The binder covers a patch of a MATH domain-containing protein from Fagaceae, the beech family. This surface combines short stretches of strand with two loops that carry aromatic, polar and acidic side chains.

Target sequence: MIKEPPNRIMTWKIENFSKKDKVLYASQVYVVGELKWKILIYPNGFYNEAPKAISVFLDSVDCIAPDYKIFVDFKLRIRDQINNKHAEERAKHWFSASCNDWGFSQLLSRRDLEDASKGFLVDDTLIVEAEIMVMSTVK

Starting minibinder, 65 residues: MITEEEVKKLIPFLEVVEIVNVDGGKAAWVLARDPKDPKTYYNIYIKKDEDGNPYVKARGRIRVQ

The two are predicted to dock like this:
């Protein structure tokens, strides 16, 4: 069964972004489609590659039963807070207890992040969103 | 073809387990293992850009029980 879940947009405001010096950060837990999710961000990228970029992943929080897979059609974005030209990618992924996240290593380049005219950082705040478009349970 | 040398350059902190070239060699699926946490694997999708340079497009984490 394919349906649009309620509360399908998960919005994470990350304040004091310039002070974030850890490799990885995780959002609060969000409930969408009766499942628990969180957003993972690597402020300088998951991989040691140049040019540096922000990596973002959607993570299912230990809520998928071992014999179940959940097909999710979703978007990950970093909001352009000035011009609405968001850095956005769409993915389709089968989430399961073992295959529990999916995402992009280069959702937004550090060059574009640091360009004030591009509007991704406003008041040192980054806005990251995950939007579930379709969610389907399969046995 | 995306080569093992190219893959290792992109993900030097991971143990490459398998590389499957697809899309006529313009992309590859890579299974890699975290040497510091042997229950953690990554399914990594690598593509070549218009100049032929490989890059990581997408990644999923796999946790083995």
């Amino acid at each position: 069964m394919i349906k649009e879940p309620p509360n399908r947009i998960m919005t994470w405001k990350i304040e004091n972004f310039s002070k974030k010096d850890k490799v990885l950060y995780a959002s609060q837990v969000y409930v969408v489609g009766e499942l628990k999710w969180k957003i993972l961000i690597y402020p300088n990228g998951f991989y040691n590659e140049a040019p540096k970029a922000i990596s973002v992943f959607l993570d299912s929080v230990d809520c998928i039963a071992p014999d179940y897979k959940i097909f999710v059609d979703f978007k990950l974005r970093i909001r352009d807070q000035i011009n609405n030209k968001h850095a956005e990618e769409r993915a389709k992924h089968w989430f399961s207890a073992s295959c529990n996240d999916w995402g992009f290593s280069q959702l937004l380049s550090r060059r574009d992040l640091e360009d004030a005219s591009k509007g991704f950082l406003v008041d040192d705040t980054l806005i990251v969103e995950a939007e579930i478009m379709v969610m389907s349970t399969v046995k | 073809m995306i080569t093992e040398e190219e893959v290792k350059k992109l993900i030097p902190f991971l143990e490459v387990v398998e590389i499957v070239n697809v899309d006529g060699g313009k992309a590859a699926w890579v299974l890699a293992r975290d040497p510091k946490d042997p229950k953690t694997y990554y399914n990594i999708y690598i593509k070549k850009d218009e100049d032929g340079n490989p890059y990581v497009k997408a990644r999923g984490r796999i946790r083995v029980q």

All structures and outcomes here are computational predictions, and none has been measured experimentally. Every mutation is in the binder, and each mutant is compared with the parent, the best design so far.

## Mutant 1

The starting design has no reliable placement on the target, so its contacts are unknown. What follows from N43->Q in the third strand and R59->E in the fourth?

The pair is expected to enhance affinity greatly, and this mutant becomes the parent. Q43 rests against target W102. E59 hydrogen-bonds to target Y47 and S105, including the S105 backbone, while its own backbone pairs with target G103. A carboxylate suits these hydrogen-bond donors, although the credit cannot be divided between the mutations.

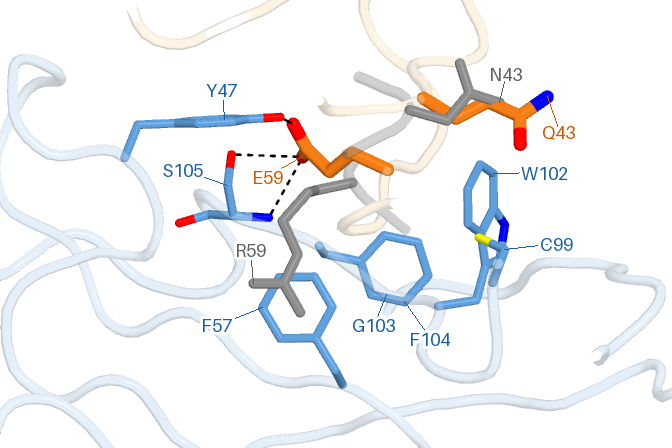
R59->E and N43->Q near target Y47, W102, G103 and S105, with old side chains gray, new ones orange and target residues blue. Dashes in these pictures mark polar contacts in a single prediction; some don't hold up in repeat predictions, and the text doesn't count them.

## Mutant 2

Binder loop residue F13 lies against target Y47, E49 and A50, while E59 bonds to target Y47 and S105. How does the complex respond to F13->L with E59->D?

The result is a large predicted loss. L13 only grazes the target loop. D59 still hydrogen-bonds to target Y47 and S105 but loses the S105 backbone bond. Either smaller side chain may lack the necessary reach.

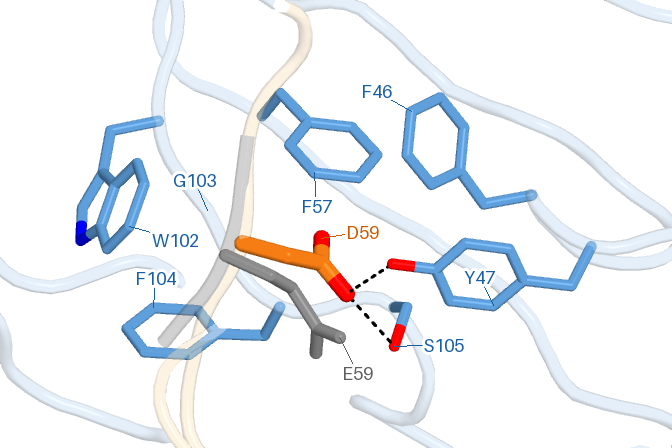
E59->D beside target Y47, F57 and S105.

## Mutant 3

A58, in the binder's fourth strand, sits against target W102 and F104. What does A58->Y do here?

It is predicted to destabilize the complex severely, and the model can no longer place the binder with confidence. Alanine probably fits a space too tight for another ring.

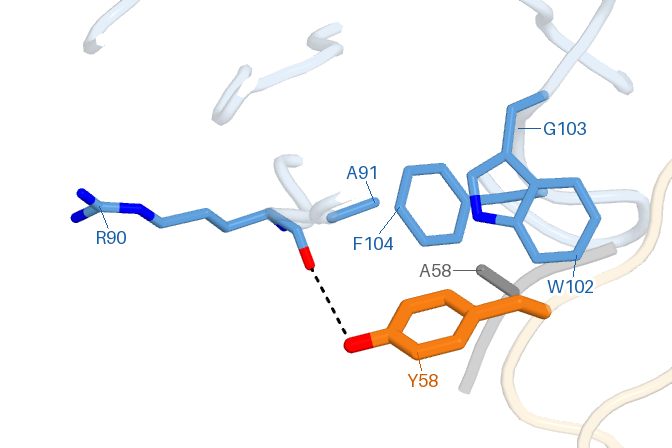
A58->Y near target W102, G103 and F104.

## Mutant 4

Binder Q43 leans on target W102. How does Q43->F compare?

This mutant is less likely to bind, by the model. F43 still meets target W102, so the contacts offer no clear explanation. Glutamine's flexibility or polar tip may suit the spot better.

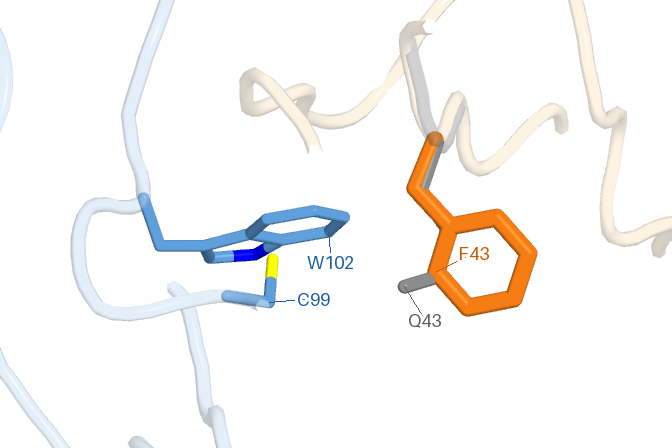
Q43->F with target C99 and W102.

## Mutant 5

Y42, in the binder's third strand, contacts target F46 and Y47, and E59 bonds to target Y47 and S105. What is the effect of Y42->R plus E59->L?

Together they are expected to reduce affinity sharply. R42 keeps target F46 but loses Y47. L59 nestles among target F46, Y47 and F57, yet its side chain cannot hydrogen-bond. The added hydrophobic contact apparently fails to offset what the pair gives up.

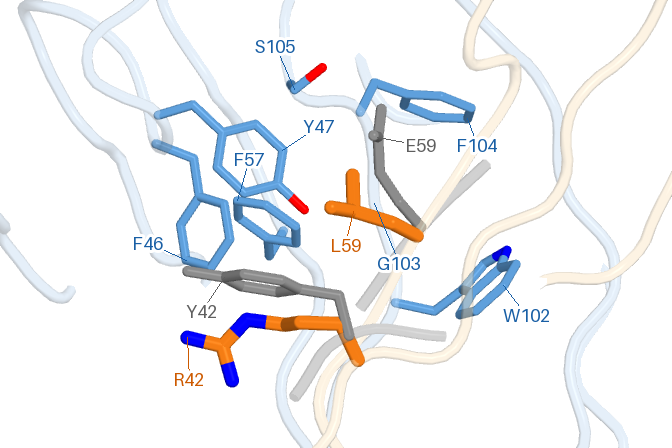
E59->L and Y42->R near target F46, Y47, F57 and S105.

## Mutant 6

Binder loop residue K36 forms a salt bridge with target E49, and E59 retains its hydrogen bonds. What happens with K36->N and E59->R?

A large loss is predicted. N36 makes no lasting contact, while R59 trades the bonds to target Y47 and S105 for a salt bridge with target D101. The binder shifts, and its F13 and L14 lose contacts. One new ion pair seems a poor exchange for all this.

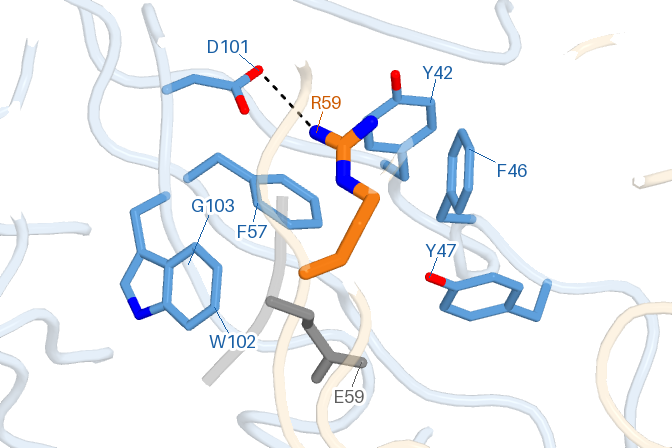
E59->R among target F46, Y47, F57 and D101.

## Mutant 7

In the binder's loops, D34 hydrogen-bonds to target N48, and R63 contacts target S98 and N100. Where do D34->E and R63->F lead?

Predicted affinity is essentially unchanged, and the parent stays. E34 reaches both the side chain and backbone of target N48. F63 loses target N100 but keeps a backbone bond with S98. The effects may cancel, or both may be small.

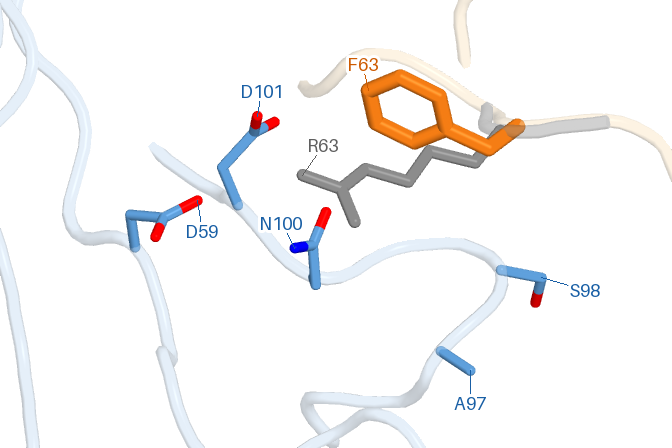
R63->F near target S98, N100 and D101.

## Mutant 8

Binder D34 bonds to target N48, while loop residue I62 just brushes target S98. How do D34->W and I62->D fare?

By the model, the mutant is far less likely to bind, and no dependable arrangement emerges. Tryptophan may crowd the target loop, or the new charge at binder position 62 may be poorly accommodated.

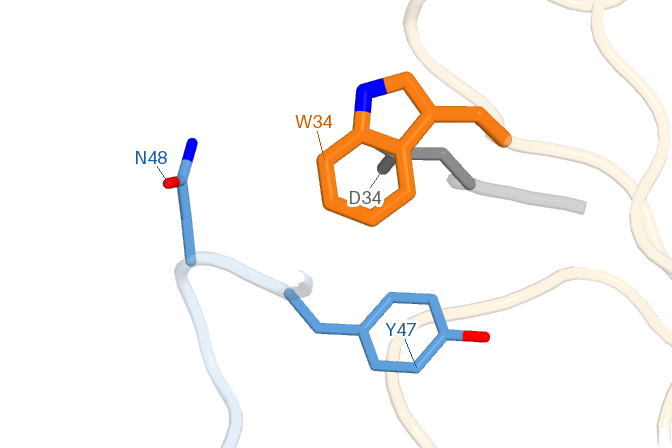
D34->W beside target Y47 and N48.

## Mutant 9

Binder R63 touches target S98 and hydrogen-bonds to N100. What does R63->Y do on its own?

It leaves predicted stability about the same, so the parent is retained. Y63 hydrogen-bonds to target D101 and preserves the backbone bond with S98. That bond needs no particular side chain, which may explain the tolerance.

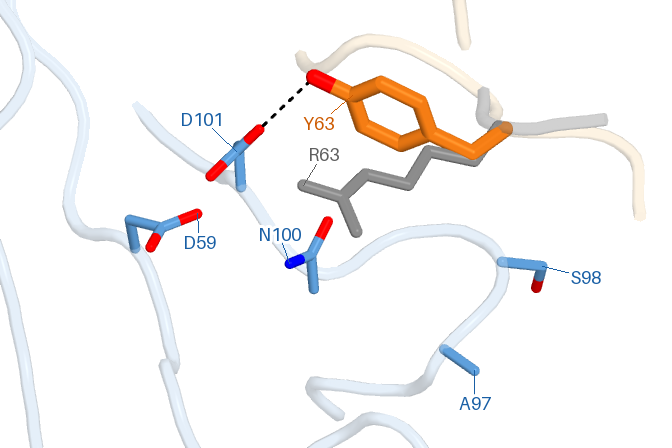
R63->Y with target S98, N100 and D101.

## Mutant 10

W29, in the binder's second strand, lies against target W102. What comes of W29->Y?

The mutation is predicted to stabilize the complex and is carried forward. Y29 has no persistent target contact, but binder K57, E59 and I62 gain contacts with target E89, F46 and C99, respectively. The smaller ring may let the binder settle better, though these contacts also appear in mutants that bring no gain.

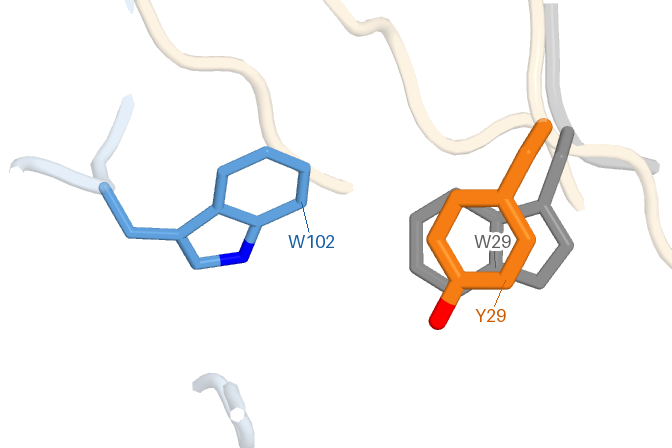
W29->Y next to target W102.

## Mutant 11

Binder K36 pairs with target E49, and G60, in the fourth strand, lightly touches target F46, D101 and W102. What results from K36->R with G60->F?

They are expected to reduce affinity drastically, leaving the binder's position unresolved. Arginine preserves the charge, so crowding by F60 is the likelier cause, though it is not tested alone.

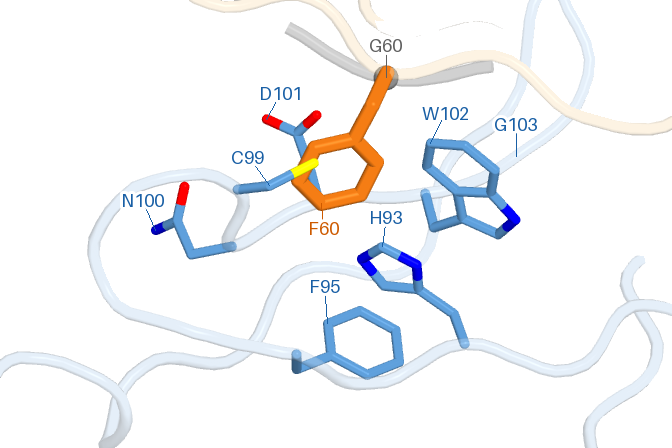
G60->F overlaid on the parent's pose, near target D101, W102 and G103.

## Mutant 12

I44, in the binder's third strand, makes only glancing contact with target Y47. What does I44->F change?

The outcome is a predicted loss. F44 does press against target Y47, but binder L14 loses that same residue, and binder R61 loses its backbone bond to target D101. The ring seems to gain its contact at its neighbors' expense.

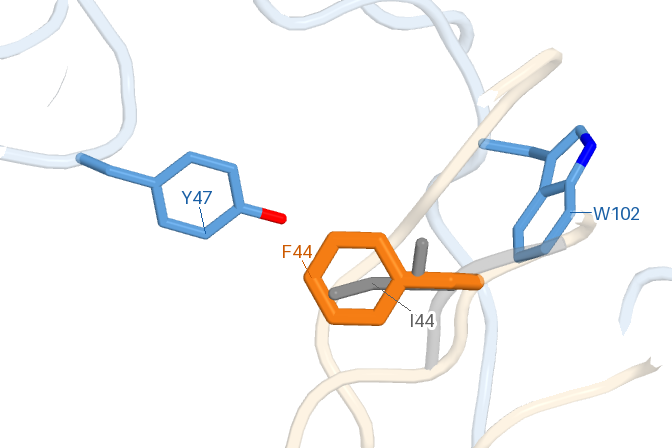
I44->F with target Y47 and W102.

## Mutant 13

In the current parent, D34 only skims target N48, while R63 contacts target S98 and forms a salt bridge with D101. What about D34->E with R63->K?

This combination is more likely to bind, by the model, and becomes the parent. E34 hydrogen-bonds to the side chain and backbone of target N48. K63 keeps target S98 without the salt bridge. Glutamate's extra reach plausibly helps, but it is never isolated and brought no net gain alongside F63.

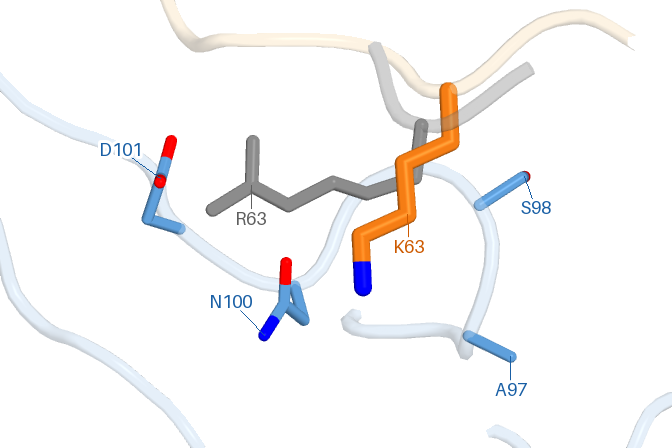
R63->K near target S98, N100 and D101.

## Mutant 14

Binder A58 still rests on target W102 and F104. How does A58->Y behave in this parent?

Again the predicted loss is large, with no trustworthy placement. The intervening mutations apparently open no room for tyrosine.

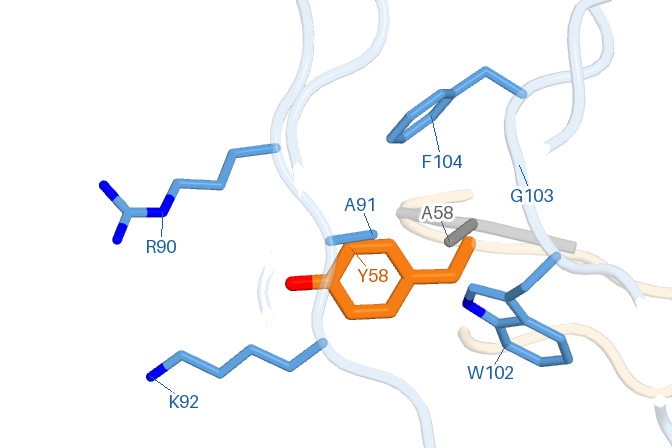
A58->Y beside target A91, W102 and F104.

## Mutant 15

Binder E34 bonds to target N48, and G60 grazes target F46, F57, D101 and W102. What follows from E34->Q and G60->L?

The pair is predicted to destabilize the complex greatly, and the binder finds no convincing position. Glutamine can still hydrogen-bond, so suspicion falls on leucine. As with F60, bulk may keep the binder's strand from approaching the target.

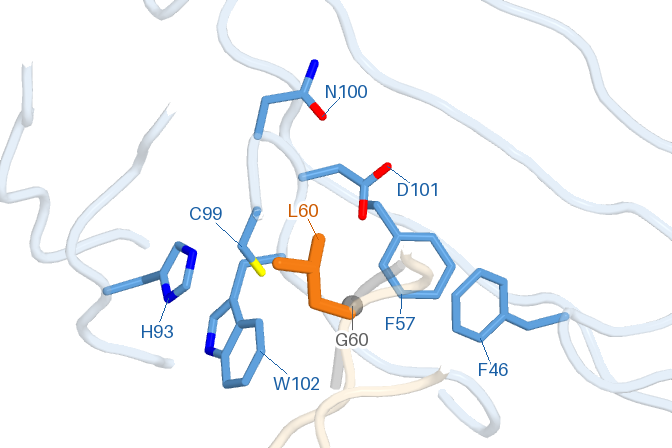
G60->L overlaid on the parent's pose, near target F46, F57, D101 and W102.

## Mutant 16

Binder E34 engages target N48, and K63 engages target S98. How do E34->V and K63->D affect the complex?

They are expected to reduce affinity. V34 loses steady contact with the target, while D63 keeps the S98 contacts. The missing hydrogen bonds are a plausible cause, though D63 may also be repelled by target D101.

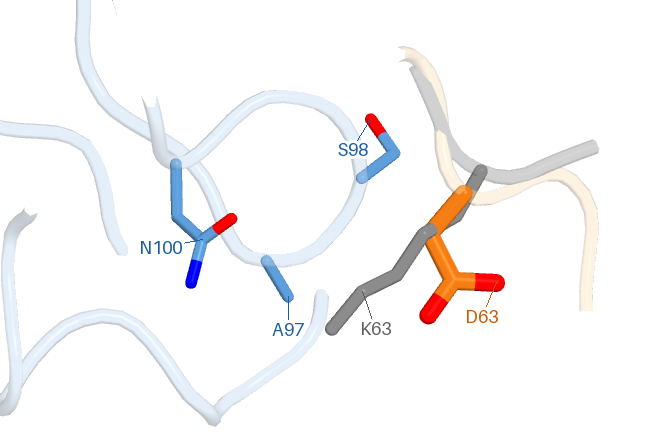
K63->D near target A97, S98 and N100.

## Mutant 17

Binder loop residue L14 lies against target Y47, and E59 bonds to target Y47 and S105. What do L14->I and E59->I produce?

This mutant is much less likely to bind, by the model. I14 loses steady contact, and I59 touches target F46 and F57 without side-chain hydrogen bonds. Binder F13 and E34 also lose contacts, suggesting a looser hold on the whole loop around target Y47.

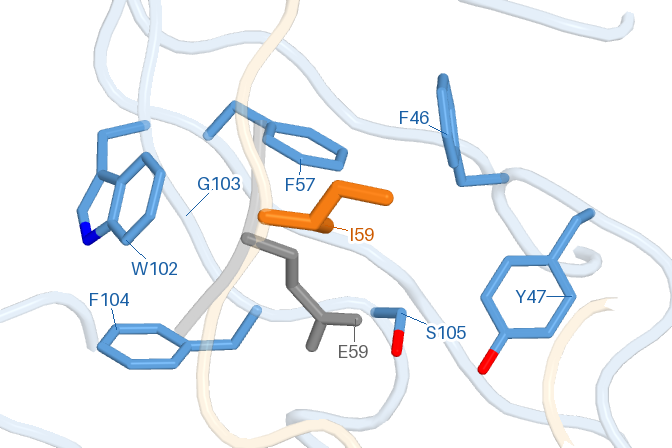
E59->I among target F46, Y47, F57 and S105.

## What the target favors

The best design is mutant 13, carrying W29->Y, D34->E, N43->Q, R59->E and R63->K. Its interface is confidently modelled, with a large predicted gain over the start.

Final sequence: MITEEEVKKLIPFLEVVEIVNVDGGKAAYVLAREPKDPKTYYQIYIKKDEDGNPYVKAEGRIKVQ

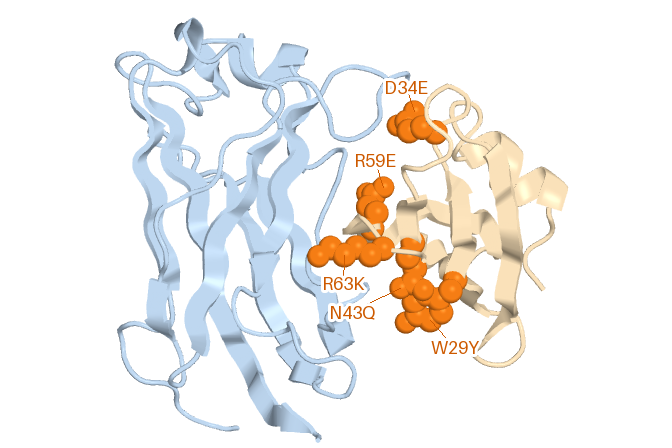
The final complex, with the target pale blue, the binder pale orange and side chains that differ from the start as orange spheres.

The predictions favor a fourth binder strand lying close against target D101 through S105, with small residues at binder positions 58 and 60. Glutamate at 59 supplies hydrogen bonds to target Y47 and S105. Every mutant replacing it has much lower predicted affinity, although each also carries a second mutation.

Around target Y47, the modelled interface uses aromatic and hydrophobic packing from binder F13, L14, Y42 and I44. At the edge of that loop, binder E34 bonds to target N48, and binder K36 pairs with target E49. Near target W102, where binder Y45 also packs, the model prefers glutamine to phenylalanine at binder position 43 and tyrosine to tryptophan at 29. Binder position 63 holds target S98 through its backbone and appears to accept basic or aromatic side chains.

The predictions argue against bulk at binder positions 58 and 60, phenylalanine at 43 or 44, and trading the glutamates at 34 and 59 for hydrophobic residues.